A phenylalanine on one strand of the target, a DUF4377 domain-containing protein from Bacteroidota, meets both chains of an antibody Fv at a site rich in aromatic rings and glutamates.

Target: MKTLITLFTLLSFVFVKDQETLSIKATFFGHEEGFYYFTDFNDNSFFFEGVEAAAKEKFDLTKKSFIGKKFNITYKIETTKGEYGEEYYASIIVDLVMLE

Starting Fv: VH: EVQLVESGGGLVQPGGSLRLSCEASEITLKRYINNWVRQAPGKGLEWVSIIFGSKNTNYADSVKGRFTISRDNSKNTMYLQMNSLRAEDTAVYYCARSLKNSSPGFWGQGTLVTVSS VL: QSVLTQPPSVSAAPGQKVTISCSGSSSNFGLTLFSWYQQLPGTAPKLLIYDDFRRLSGIPDRFSGSKSGTSATLGITGLQTGDEADYYCGTGRVGTLNLVFGGGTKLTVL

That residue is target Phe47, with numbering sequential along each chain shown. All structures and outcomes here are computed predictions, not measurements. Each step makes one or more swaps in the incumbent, the best design so far, and is judged against it.

What follows from swapping light-chain Tyr50 to His and Arg54 to Ile? A large predicted loss. Framework Tyr50 hydrogen-bonds to the backbone of target Glu87, while Arg54, in CDR-L2, forms a salt bridge with its side chain. The variant cannot be placed reliably on the target, and neither swap can be blamed alone.

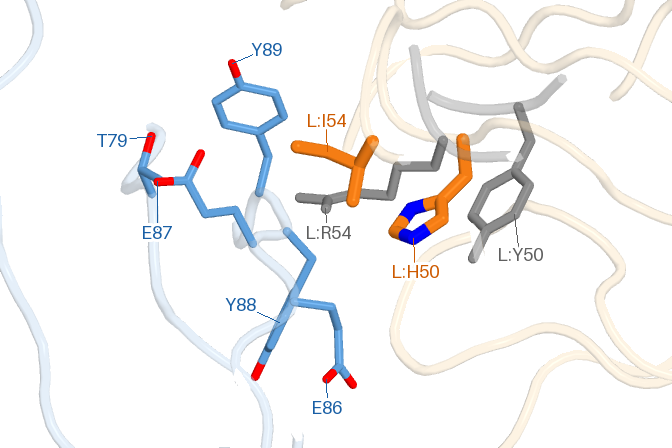
Light-chain Tyr50 to His and Arg54 to Ile near target Glu87, with old side chains gray, new ones orange and target residues blue. Dashes in these pictures mark polar contacts in a single prediction; some don't hold up in repeat predictions, and the text doesn't count them.

How do heavy-chain Asn56 to Tyr and light-chain Gly30 to Arg fare? The pair is computed to be favorable and joins the incumbent. In CDR-H2, Asn56 rests against target Phe29 and Tyr37, and its replacement against Tyr37. Neither residue at position 30, in CDR-L1, makes lasting contact. Light-chain Arg54 gains a hydrogen bond to target Thr79, but the source of the improvement is unclear.

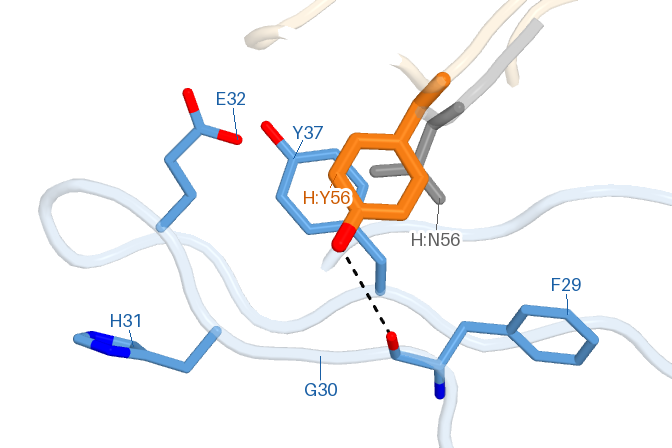
Heavy-chain Asn56 to Tyr beside target Phe29 and Tyr37.

What about light-chain Val94 to Pro? The predicted loss is large. This CDR-L3 valine nestles against target Ile77, Tyr89 and Ala90, whereas proline only grazes target Phe47 and Tyr89. The branched side chain probably fits this nonpolar patch better.

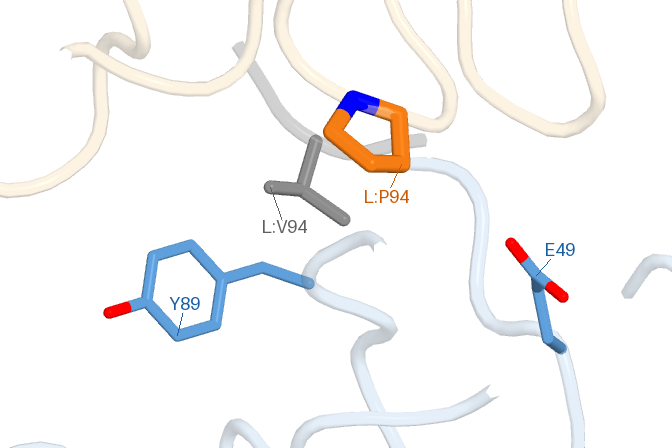
Light-chain Val94 to Pro near target Glu49 and Tyr89, with the old binder overlaid on the new pose.

Does swapping light-chain Asp51 to Val matter? It is computed to be strongly unfavorable. The CDR-L2 aspartate lies against target Tyr89 and hydrogen-bonds to its backbone. Valine's side chain cannot make that bond, which may be why no dependable arrangement of the complex emerges.

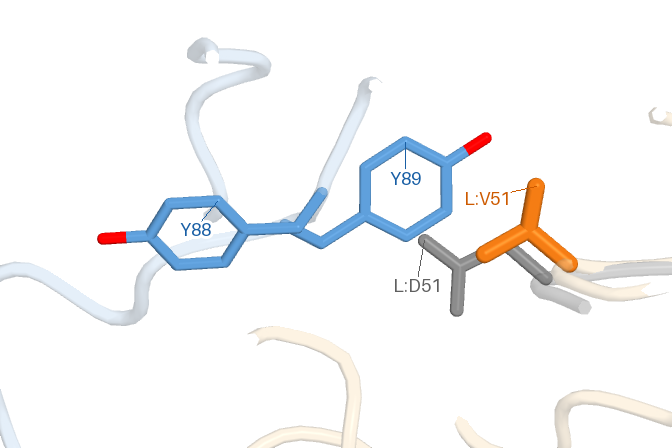
Light-chain Asp51 to Val beside target Tyr88 and Tyr89.

What does heavy-chain Phe52 to Asp do? It brings a large predicted loss. The CDR-H2 phenylalanine sits among target Phe35, Tyr37 and Phe47, while aspartate reaches only Tyr37. Heavy-chain Ser54 also loses its hydrogen bonds to target Glu32. A charge seems ill suited to this aromatic cluster.

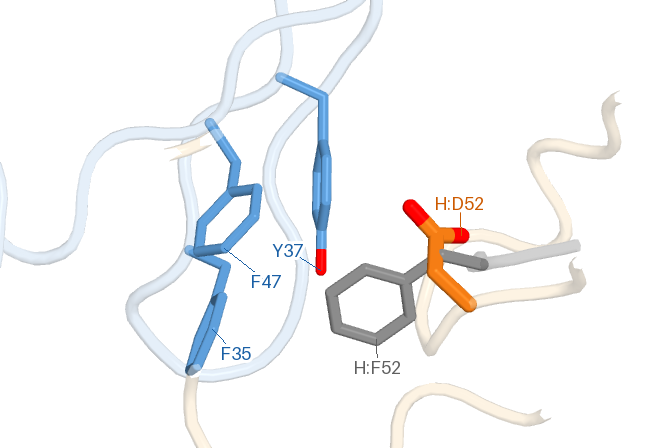
Heavy-chain Phe52 to Asp with target Phe35, Tyr37 and Phe47.

And next door, heavy-chain Gly53 to Ala? This step is computed to be highly unfavorable. Both residues merely brush target Glu32 and Tyr37, yet with alanine the bonds from heavy-chain Ser54 to Glu32 disappear. Even a methyl group may disturb a loop shape that glycine permits.

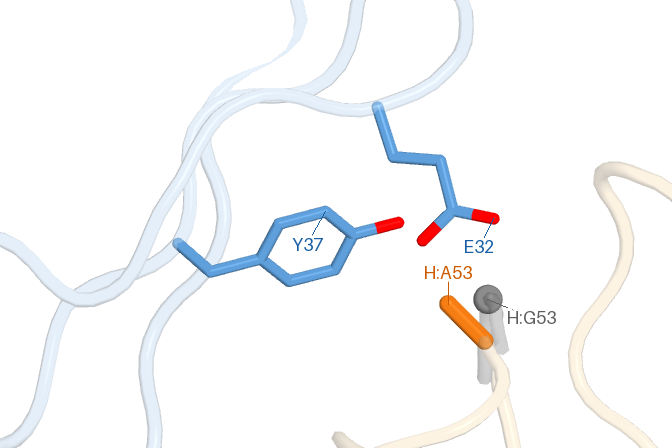
Heavy-chain Gly53 to Ala near target Glu32 and Tyr37.

What comes of heavy-chain Phe52 to Pro with light-chain Tyr50 to Leu? The prediction is essentially unchanged, and the incumbent stays. Proline keeps target Phe35 and Phe47 but gives up Tyr37, and leucine drops the bond to target Glu87. New contacts, including a hydrogen bond from the heavy-chain Lys55 backbone to target Glu32, may compensate.

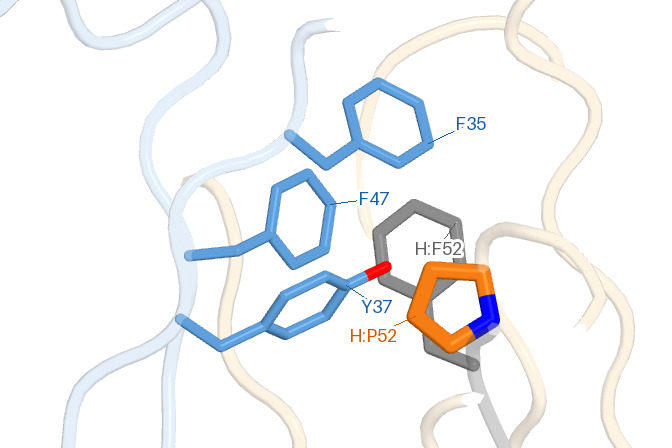
Heavy-chain Phe52 to Pro among target Phe35, Tyr37 and Phe47.

How does light-chain Arg54 to Lys compare? Despite the conserved charge, a large loss is predicted. Arginine hydrogen-bonds to target Thr79 and forms a salt bridge with Glu87. Lysine does neither, though it still touches Glu87 and bonds to its backbone. Arginine's broad, forked tip probably lets it serve both partners.

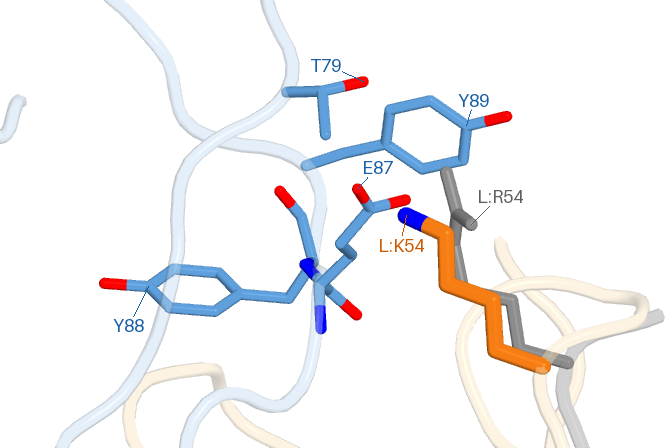
Light-chain Arg54 to Lys near target Thr79 and Glu87.

What if light-chain Leu33 to Val accompanies light-chain Val94 to Phe? Together they are computed to be unfavorable. Position 33, in CDR-L1, stays against target Tyr89. Phenylalanine keeps target Ile77 but trades Tyr89 and Ala90 for Ser91, perhaps because its ring is too bulky for valine's place.

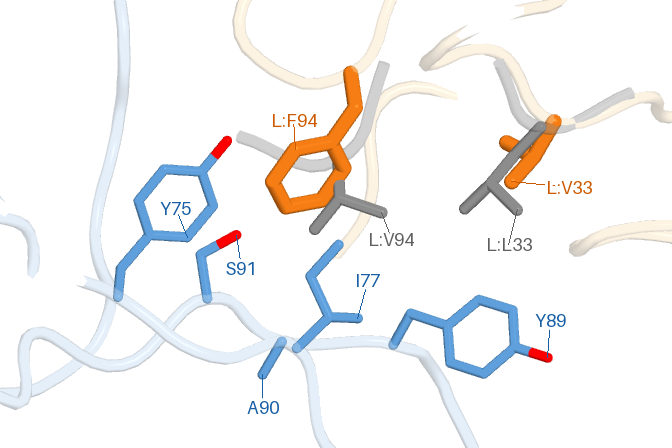
Light-chain Leu33 to Val and Val94 to Phe with target Ile77, Tyr89, Ala90 and Ser91.

And light-chain Leu33 to Val alone? This is a predicted gain and is carried forward, which points to phenylalanine as the previous step's liability. Valine touches target Tyr89 as leucine does, and light-chain Arg30 gains a salt bridge to target Glu20. That bridge also appears in losing variants, so it is an incomplete explanation.

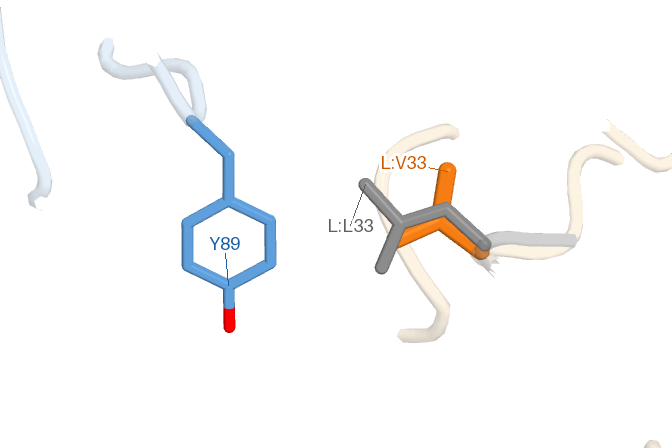
Light-chain Leu33 to Val beside target Tyr89.

Where does heavy-chain Phe52 to Met lead? To a predicted gain and a new incumbent. Methionine meets the same target residues, Phe35, Tyr37 and Phe47. The contacts do not explain the difference, though a flexible nonpolar chain may settle more easily among the rings.

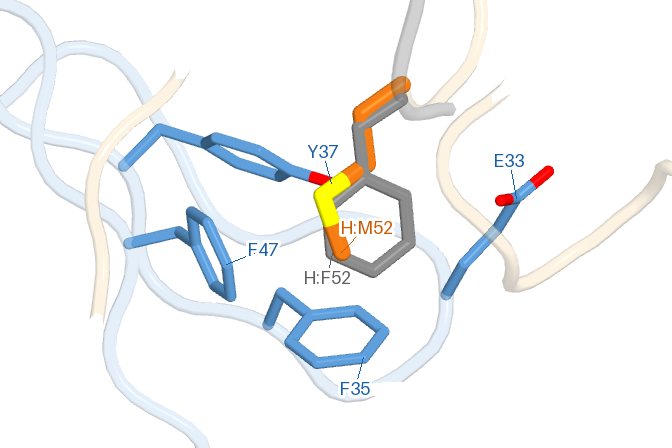
Heavy-chain Phe52 to Met among target Phe35, Tyr37 and Phe47.

What happens with heavy-chain Gly53 to Asp and light-chain Arg30 to Tyr? The combination is computed to be very unfavorable. Aspartate puts a negative charge close to target Glu32, which loses its bonds to heavy-chain Ser54. Tyrosine forfeits the salt bridge to target Glu20 and only skims the surface. Either swap could contribute.

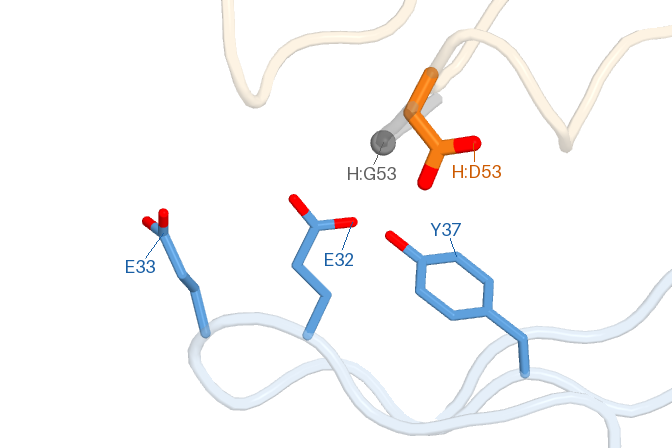
Heavy-chain Gly53 to Asp near target Glu32, Glu33 and Tyr37.

How about heavy-chain Gly53 to Trp with light-chain Arg54 to Asn? A large predicted loss results. Tryptophan leans on target Glu32 and Glu33, which glycine hardly reaches, but the heavy-chain Ser54 bonds vanish again. The shorter asparagine loses arginine's bonds to target Thr79 and Glu87. Both changes plausibly hurt.

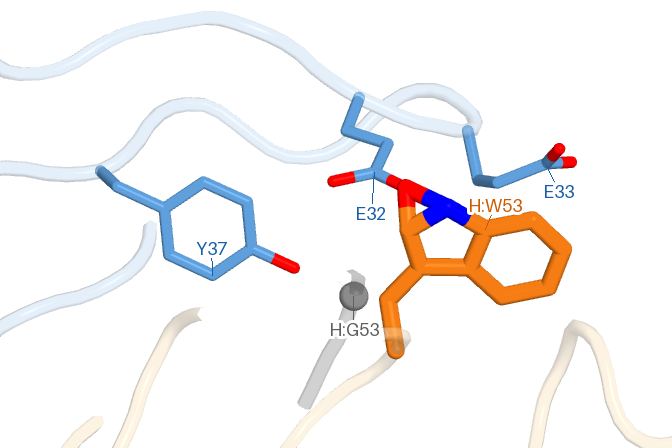
Heavy-chain Gly53 to Trp near target Glu32, Glu33 and Tyr37.

What is the effect of heavy-chain Ser54 to Asp? It is computed to be unfavorable. Serine bonds to target Glu32 through both backbone and hydroxyl, while aspartate instead brings a like charge nearby. Repulsion and the lost bonds likely outweigh a new salt bridge between heavy-chain Lys30 and target Glu33.

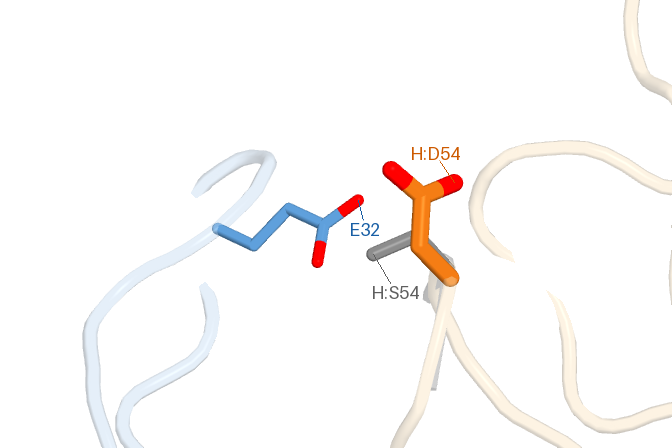
Heavy-chain Ser54 to Asp beside target Glu32.

Does light-chain Gly95 to Leu change anything? Yes, the predicted loss is large. The backbone hydrogen bond between this CDR-L3 position and target Phe47 survives, and leucine adds contact with target Phe48 and Ser91. Light-chain Arg93, however, leaves target Phe46. The contacts explain little, but the bulk may strain the loop.

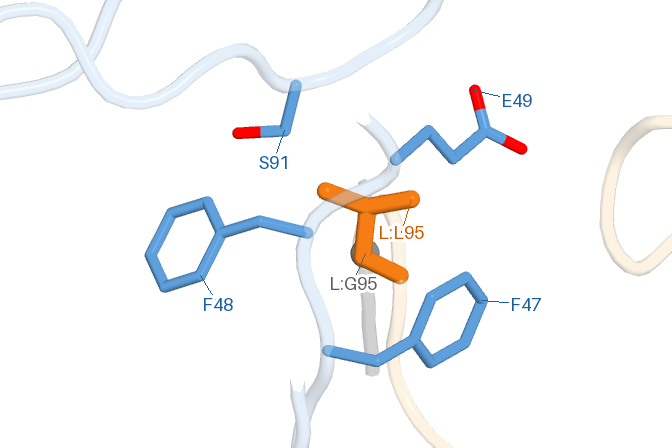
Light-chain Gly95 to Leu with target Phe47, Phe48 and Ser91.

What do heavy-chain Arg31 to Tyr and Ser54 to Gly yield? They are computed to be strongly unfavorable. In CDR-H1, tyrosine still touches target Glu33, bonding through its side chain where arginine uses its backbone. Glycine retains the backbone bond to target Glu32 but lacks serine's hydroxyl, a possible cause that this step does not isolate.

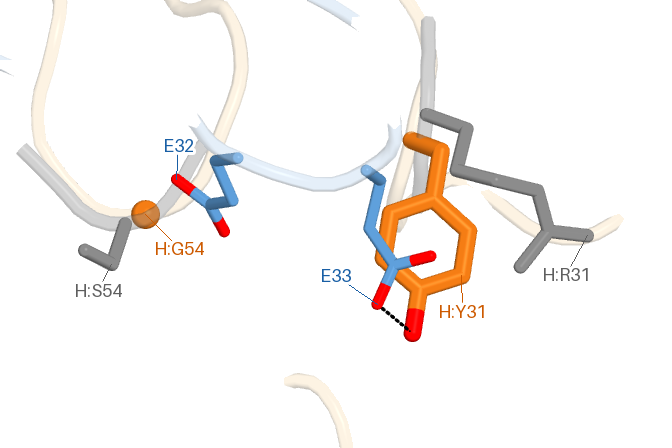
Heavy-chain Arg31 to Tyr and Ser54 to Gly near target Glu32 and Glu33.

How do light-chain Thr96 to Val and Leu97 to Met turn out? They give a predicted gain, and both are kept. Valine rests on target Phe46 as threonine does. Methionine preserves leucine's contacts with target Ser45 and Phe47, including the backbone bond to Ser45, and also reaches Tyr37. The pair may give CDR-L3 a better nonpolar fit over these rings.

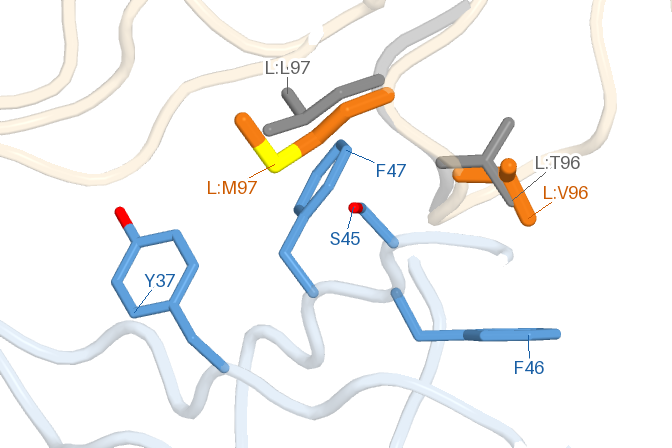
Light-chain Thr96 to Val and Leu97 to Met with target Tyr37, Ser45, Phe46 and Phe47.

This incumbent is the best design overall, a large predicted gain over the start. It carries heavy-chain Met52 and Tyr56 with light-chain Arg30, Val33, Val96 and Met97.

Final Fv: VH: EVQLVESGGGLVQPGGSLRLSCEASEITLKRYINNWVRQAPGKGLEWVSIIMGSKYTNYADSVKGRFTISRDNSKNTMYLQMNSLRAEDTAVYYCARSLKNSSPGFWGQGTLVTVSS VL: QSVLTQPPSVSAAPGQKVTISCSGSSSNFRLTVFSWYQQLPGTAPKLLIYDDFRRLSGIPDRFSGSKSGTSATLGITGLQTGDEADYYCGTGRVGVMNLVFGGGTKLTVL

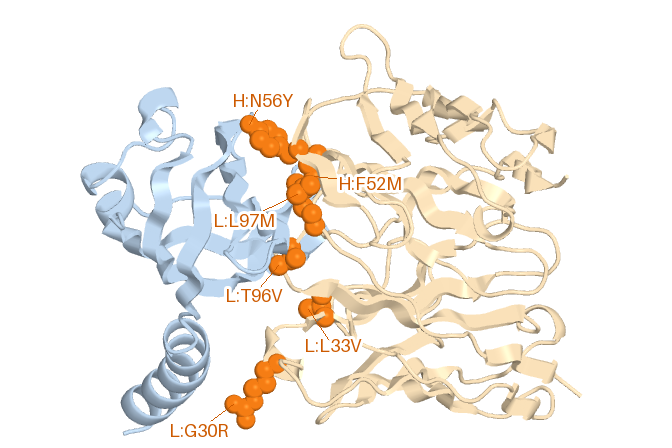
The whole final complex, with the target pale blue, the binder pale orange and side chains that differ from the start as orange spheres.

So what does this target want from a binder? The predictions favor nonpolar side chains over target Phe35, Tyr37, Phe46 and Phe47, supplied by heavy-chain Met52 and the jointly tested light-chain Val96 and Met97. Heavy-chain Tyr56, introduced together with light-chain Arg30, lies alongside. Against target Tyr89, they favor compact valines at light-chain 33 and 94.

They also favor precise polar partners: heavy-chain Ser54 for target Glu32, light-chain Asp51 for the backbone of target Tyr89, and light-chain Arg54 for target Thr79 and Glu87. They disfavor acidic residues at heavy-chain 52 to 54, lysine at light-chain 54, proline or phenylalanine at light-chain 94, and added bulk in place of heavy-chain Gly53 or light-chain Gly95.